Side-chain substitutions in a minibinder against a DUF3850 protein

The target was the DUF3850 domain-containing protein from Flavobacteriales, or possibly one domain of it.

Target sequence: MRVHELKVKQPFYDDLYFQKKSFEVRLNDRNYKKGDILHLKEFPKENFEKQTGLFREVIYILEGGEYGIKKDYVVLGLKKIEIK

Starting minibinder sequence: GPYTFSKEEAEELLIILAILIKMLDEDSDDAIQDAADTYNKLAFDAVDQLDSDGKAVLDMIAEALEDAKSGKISKDELKDKLRALIRLVKAGIQ

A model of the two together, with the target as the first chain:
Amino acid sequence: MRVHELKVKQPFYDDLYFQKKSFEVRLNDRNYKKGDILHLKEFPKENFEKQTGLFREVIYILEGGEYGIKKDYVVLGLKKIEIK
Amino acid sequence: GPYTFSKEEAEELLIILAILIKMLDEDSDDAIQDAADTYNKLAFDAVDQLDSDGKAVLDMIAEALEDAKSGKISKDELKDKLRALIRLVKAGIQ
């Protein structure tokens, strides 16, 4: 399991925060796997490095090459981390 | 005295603790070091948003990680300590 830090611009950061958006479309340069964690940080943002950000678990991976999605991209399906 | 946390502080701490436990569940010789490296980054991002009780929890996580890195406690003992901190944080939510 890996934690991937990613920059997210507005309005997508707020859409993820409020759970209006539960996916990410990314260049597949990180070898994403189910169970990995995305650490999503708003960018640009003052004091970018110090923000808490959002954490989401990768629960689904759609590889590109279909539906008009470029071959070198992935769609990552996300959920909030459950704290038991 | 009891530790207390706002809902926002508790969520930050509980997410950090949950991520560290998930990393320690990996069957890897490097799991403790990877968890410690991840902790340092997550704590750096979070610390200025925490009150003194929240910072104390971060310090307790750091101490447990250092104890595991030095071999003073096992990986299973480390996970048990982190689970105890989850209970402490949950009990203090205001």

All structures and effects on binding were computed by a model, and none was measured.

Design 1 introduced I15->F/E26->I into the starting binder, the initial incumbent, and the predicted effect was strongly negative. Binder I15, in helix 1, had packed against target F55, while binder E26, in a loop, had touched target M1 and hydrogen-bonded to its backbone. An isoleucine side chain cannot make that bond, and phenylalanine needs more room than isoleucine. The variant had no reliable pose in which to check either explanation.

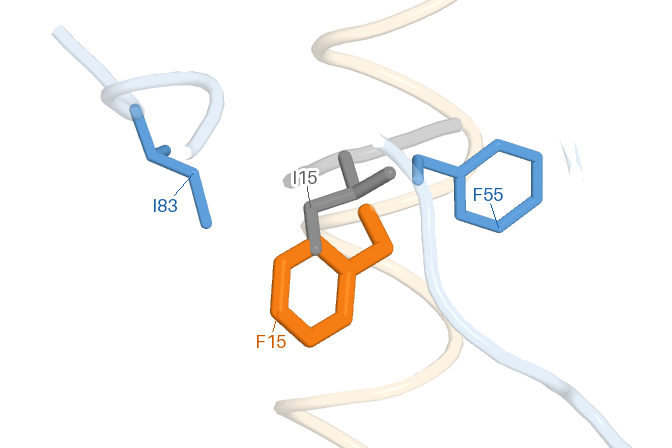
Binder I15->F near target F55 and I83, with the old side chain gray, the new one orange and target residues blue. Dashes in these pictures mark polar contacts in a single prediction; the description keeps to bonds found in a majority of the models.

Design 2, E11->I/I86->F, had a negative predicted effect. Binder E11, in helix 1, had made no lasting target contact, and I86, in helix 4, had only grazed target K84. The variant could not be placed with confidence, and such sparse starting contacts did not explain why.

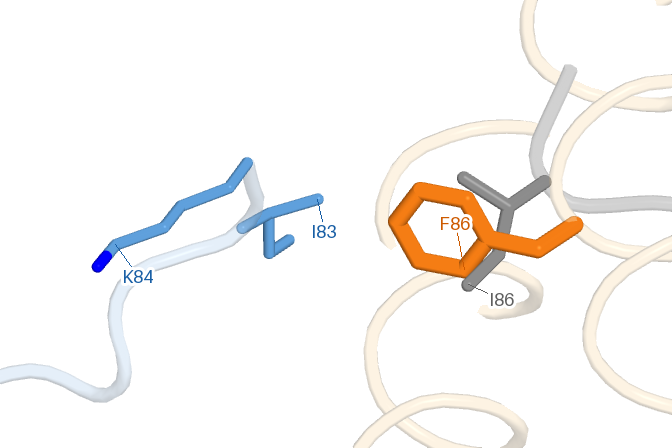
Binder I86->F beside target I83 and K84.

For design 3, I19->F/Q49->Y, the predicted effect was strongly negative. Binder I19, in helix 1, had rested against target F55 and I81, and Q49, in helix 2, had hydrogen-bonded to the backbone of target K50. Either aromatic ring might have been too bulky, but no dependable pose emerged.

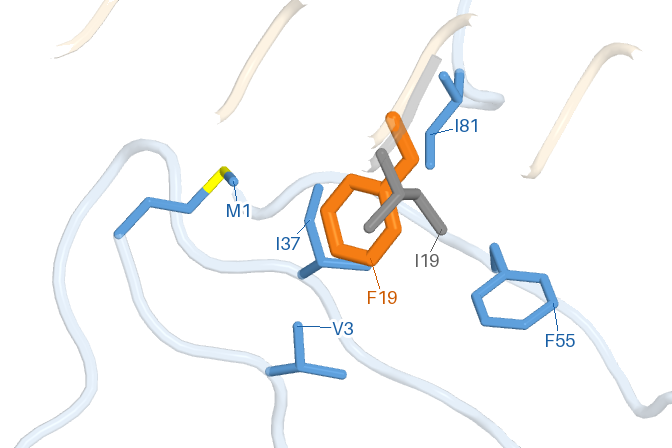
Binder I19->F among target M1, V3, I37, F55 and I81.

Design 4 paired I19->L/K41->E, with a negative predicted effect. Leucine keeps the size and hydrophobicity of isoleucine but branches differently, which may have mattered against target F55 and I81. Binder K41, in helix 2, had no stable target contact at this stage. The pose was uncertain, and the change of shape could not be separated from the charge reversal.

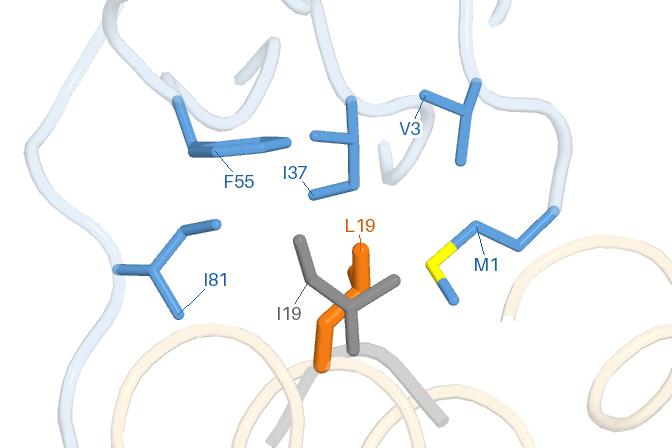
Binder I19->L with target M1, V3, I37, F55 and I81.

The single substitution in design 5, S52->K, was essentially neutral in the prediction. Binder position 52, in helix 3, made no persistent contact with the target as either serine or lysine, so the added charge presumably found no partner. The starting binder remained the incumbent.

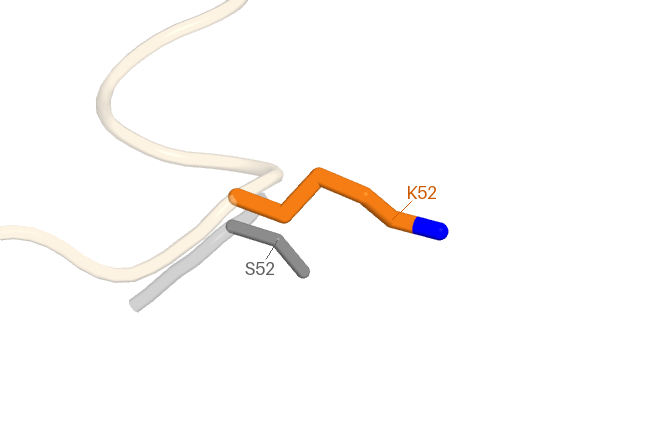
Binder S52->K, with no target residue near enough to draw.

Design 6 carried I19->L/E26->H, and its predicted effect was negative. The substitutions altered the binder side chains that had met target F55 and I81 and the backbone of target M1, and again the model found no convincing pose. Leucine 19 had now fared poorly with different companions, which cast suspicion on it without isolating it.

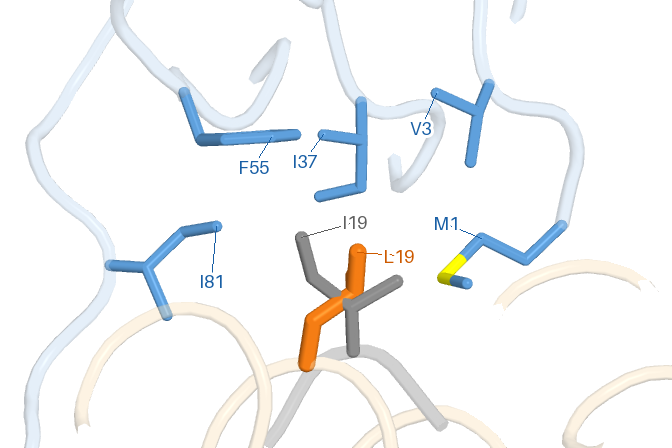
Binder I19->L amid target M1, V3, I37, F55 and I81.

With design 7, K22->R/Y39->F, the predicted effect was positive. Binder K22, in helix 1, had lain against target M1, G35 and I37. Of these, arginine kept only M1, but it added a salt bridge to target E57 and a hydrogen bond to the backbone of target E82. Its broad guanidinium group is well suited to engaging several acceptors at once. Binder position 39, in helix 2, had no regular target contact before or after, so arginine was the likelier cause, although it was not tested alone. This design became the incumbent.

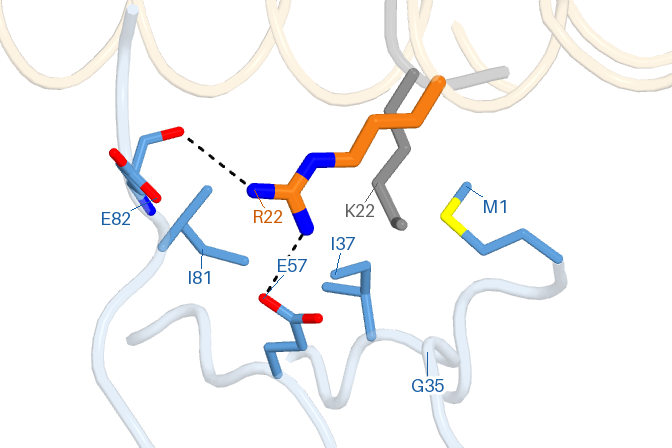
Binder K22->R with target M1, G35, I37, E57, I81 and E82.

Design 8, I19->N/F44->E, produced a strongly negative predicted effect and no trustworthy pose. In the incumbent, binder I19 packed on target F55, while F44, in helix 2, lay against target K50 and hydrogen-bonded to it through its own backbone. Both hydrophobic side chains became polar. Asparagine would be a poor partner for the F55 ring, though the glutamate may also have contributed.

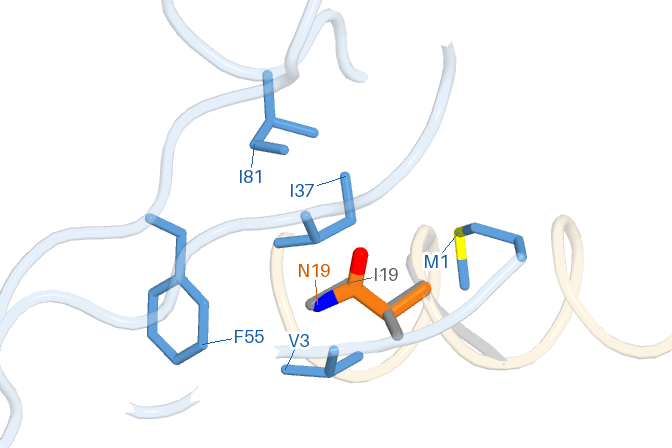
Binder I19->N, with the variant laid onto the earlier design's pose, near target M1, V3, I37, F55 and I81.

In design 9, E12->P/L42->I/K90->R gave a positive predicted effect. In binder helix 1, proline 12 gave up the glutamate's hydrogen bond to target T52 but still packed there. In helix 2, isoleucine 42 met target F55 as leucine had. In helix 4, K90 had by then only brushed target I83 and K84, whereas arginine hydrogen-bonded to the backbones of both. Binder D45 also gained packing on target K41 and a backbone-to-backbone bond with target Q51, while coming near the like-charged target E49. The new hydrogen bonds plausibly helped, but no one substitution could be credited. All three passed into the new incumbent.

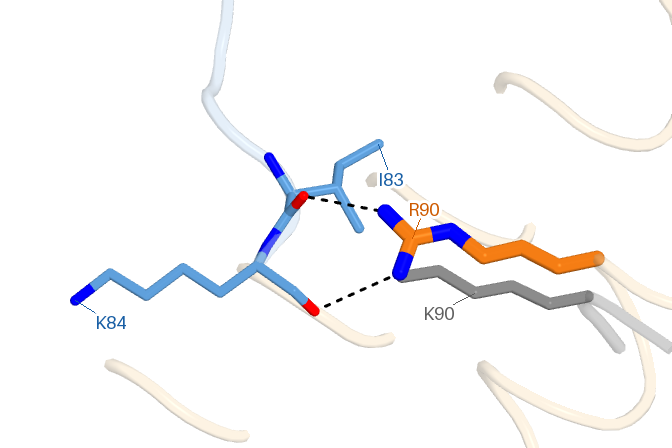
Binder K90->R beside target I83 and K84.

The predicted effect of design 10, L14->A/E26->M/F44->K, was negative. Alanine 14, in binder helix 1, still reached target I83, though with a smaller side chain. Methionine 26 touched target M1 but could not hydrogen-bond to its backbone as glutamate had. Lysine 44 lost contact with target K50, perhaps through charge repulsion. Binder R90 gained packing on target I83, but binder D45 lost its bond to target Q51, and binder K41 lost a salt bridge to target E5 that was present in the incumbent.

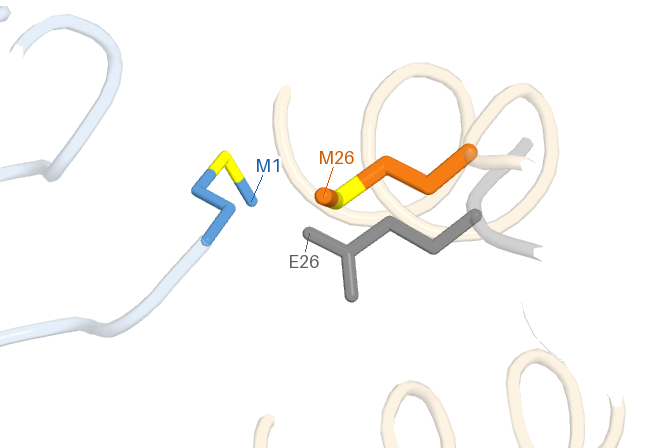
Binder E26->M next to target M1.

Design 11 changed only D51->G, and the predicted effect was positive. Neither residue at this binder loop position held a contact with the target, so the interface offered no explanation. Glycine can adopt backbone angles that other residues find costly, and it may have eased the turn between helices 2 and 3. The substitution was carried forward in the new incumbent.

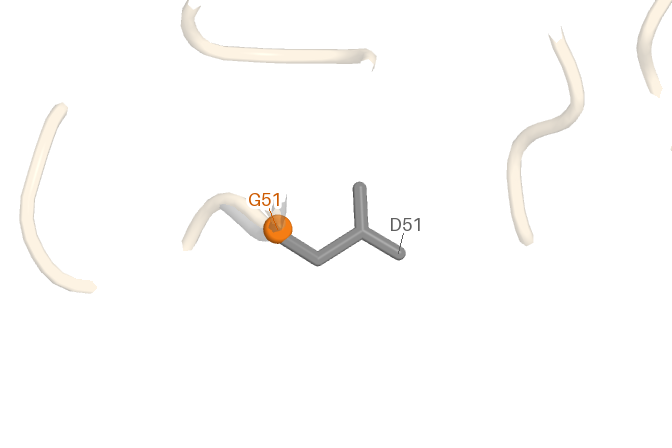
Binder D51->G, with no target residue close enough to show.

Design 12 combined I42->T/D45->V, for a strongly negative predicted effect. Threonine 42 still met target F55, but with a more polar surface. Binder D45, in helix 2, had formed a salt bridge with target K41, packed on it and on target H39, and bonded to the backbone of target Q51. Valine touched only target T52. Binder K41 also lost its bridge to target E5, and binder F44 its backbone bond to target K50. These losses apparently outweighed any relief from removing an acid near target E5.

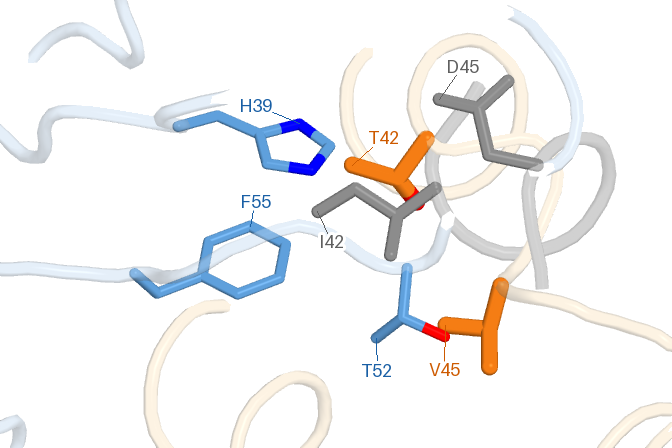
Binder I42->T/D45->V, with the old binder laid onto the new pose, near target H39, T52 and F55.

Design 13 tested I15->F alone, and the predicted effect was strongly negative. The ring kept the contact with target F55 and also reached target I81 and I83, while binder I19 picked up target I81. More extensive contact therefore did not mean better predicted binding. The contacts revealed no obvious fault, though the ring may have crowded the site. This substitution could by itself have accounted for the outcome of design 1.

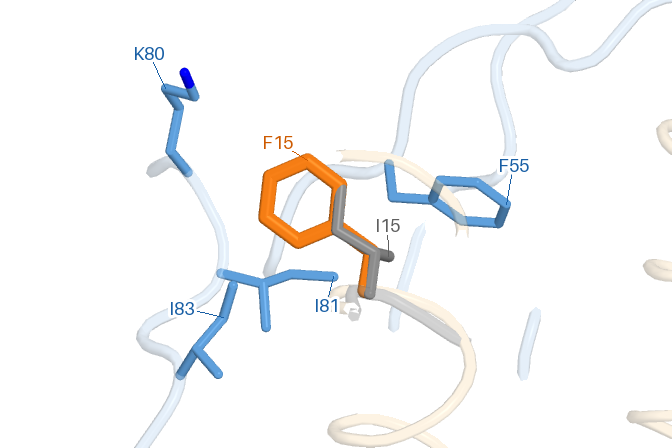
Binder I15->F among target F55, K80, I81 and I83.

For design 14, F44->G/Q49->H, the predicted effect was positive. Glycine 44 gave up the ring's packing on target K50 but kept the backbone hydrogen bond, which needs no side chain. Histidine 49 bonded to the backbone of target K50 as glutamine had, and binder D45 lost its bond to target Q51. These contacts did not account for the gain, but they suggested that the ring at 44 was dispensable. The design replaced the incumbent.

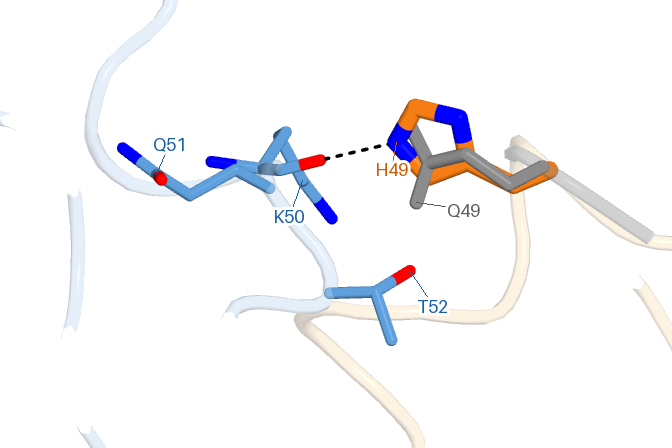
Binder Q49->H beside target K50, Q51 and T52.

Design 15, K41->E/D45->E, had a strongly negative predicted effect. Binder K41 had formed a salt bridge with target E5, despite lying near the target's own K41. Glutamate there made no lasting contact, as might be expected of an acid facing an acid. Glutamate 45 kept the bridge to target K41 but no longer packed on it, and stayed close to target E5. Binder P12 lost target T52 and binder G44 lost its bond to target K50, hinting that the longer acid or the reversed charge had shifted the interface.

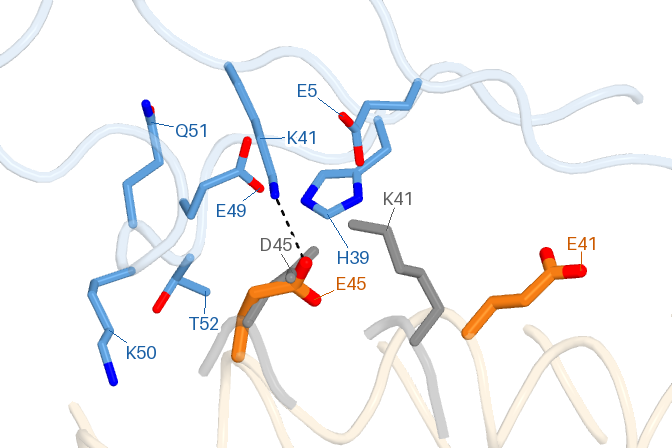
Binder K41->E/D45->E with target E5, H39, K41 and E49 through T52.

Design 16 brought in P12->T/K41->Y/H49->L, and the predicted effect was again strongly negative. Tyrosine 41 traded the salt bridge for hydrogen bonds to target E5 and H39, and packed on H39. Threonine 12 and leucine 49 only skimmed target T52, and leucine could not supply histidine's bond to the backbone of target K50. Binder G44 also lost its bond to K50, and binder D45 its packing on target K41. The loosened hold on the target loop around K50 may have outweighed whatever tyrosine offered.

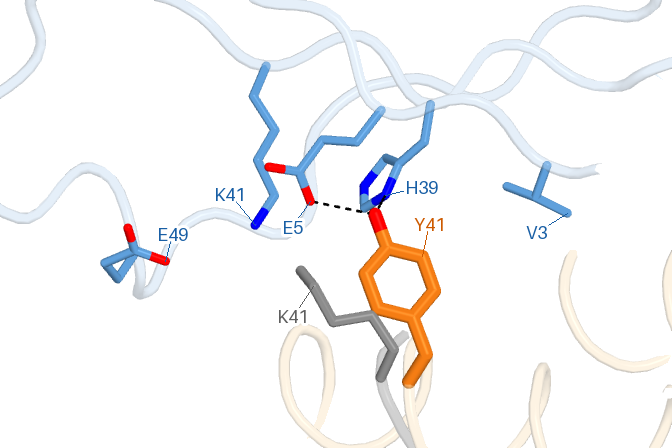
Binder K41->Y near target V3, E5, H39, K41 and E49.

With R22->M/D45->L/R90->Q, design 17 gave a strongly negative predicted effect. Methionine 22 packed on target M1, I37 and E57 but lost arginine's salt bridge and backbone bond. Leucine 45 touched target H39 instead of pairing with target K41, and glutamine 90 was left at the fringe of target I83 without a hydrogen bond. Binder K41 also let go of target E5, and binder P12 of target T52. Nonpolar packing seemed a poor replacement for these charged interactions, though the individual costs were unknown.

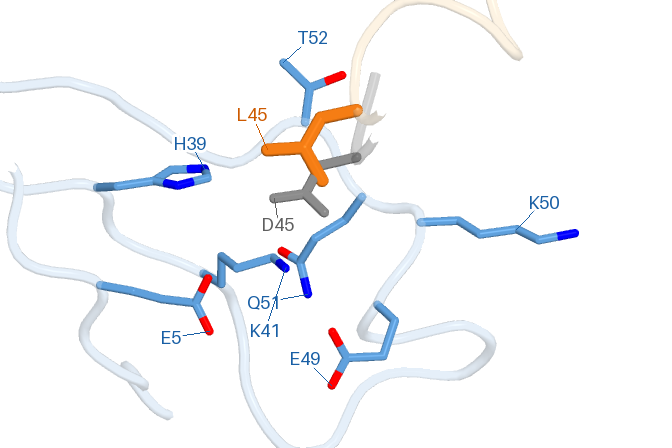
Binder D45->L with target E5, H39, K41 and E49 through T52.

Design 18, A46->L/D48->N, left the prediction about unchanged. In binder helix 2, leucine 46 packed on target T52 as alanine had. Binder D48, salt-bridged to target K50 at the start, now made only a glancing contact, so asparagine had little to lose. Binder D45 no longer packed on target K41, at no evident net cost. The incumbent stayed.

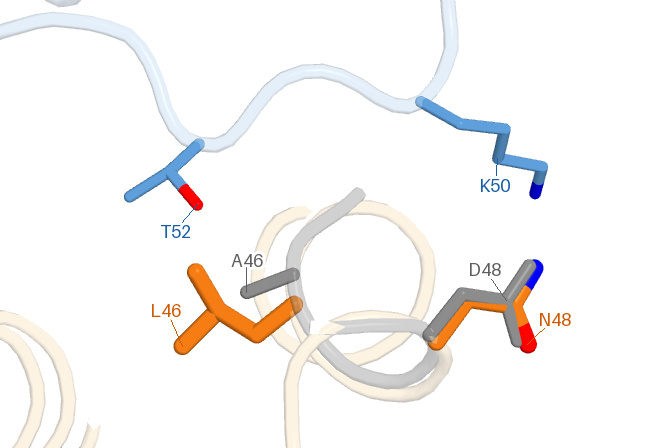
Binder A46->L/D48->N near target K50 and T52.

The predicted effect of design 19, L14->Y/D48->T, was strongly negative. Tyrosine 14 still lay against target I83, threonine 48 gained packing and a hydrogen bond to the backbone of target K50, and binder I19 reached target I81. However, binder R22 came away from target M1, and binder K41 lost its bridge to target E5. The bulkier ring may have displaced helix 1, although the threonine could not be ruled out.

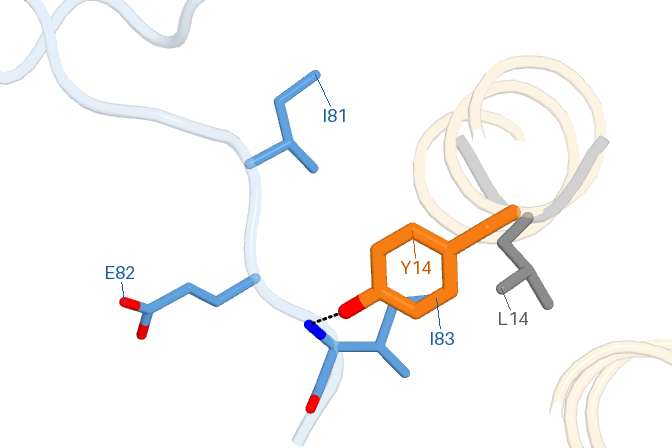
Binder L14->Y beside target I81, E82 and I83.

Design 14 was therefore the best overall, with a confidently modelled interface and a large predicted improvement over the start. It carried E12->P/K22->R/Y39->F/L42->I/F44->G/Q49->H/D51->G/K90->R.

Final minibinder sequence: GPYTFSKEEAEPLLIILAILIRMLDEDSDDAIQDAADTFNKIAGDAVDHLGSDGKAVLDMIAEALEDAKSGKISKDELKDKLRALIRLVRAGIQ

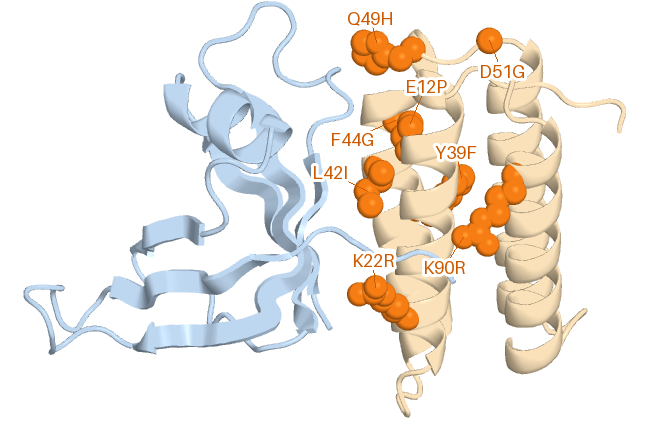
The final complex, with the target pale blue, the binder pale orange and the side chains that differ from the start as orange spheres.

The predictions favored aliphatic side chains on the target's hydrophobic surface: binder I15, I19 and I42 against target F55, and binder L14, A18 and I86 against target I83. The clearest thing to avoid was phenylalanine at 15. Every design that replaced L14 or I19, or put threonine at 42, also fared worse, although always with other substitutions present.

Around that surface, the predictions favored complementary charges, with binder R22 facing target E57, binder K41 facing target E5, and the short acid D45 facing target K41. They also favored side chains able to hydrogen-bond to the target backbone: binder E26 to M1, R22 to E82, H49 to K50 and R90 to I83. Designs that swapped these for nonpolar residues or reversed the charge at 41 did worse. Near the target loop, binder P12 and A46 sufficed against target T52, and binder position 44 needed only its backbone to hold target K50. Away from the target, glycine was favored at binder position 51. Added bulk that brought new contacts was not enough, especially when existing salt bridges and backbone bonds were lost.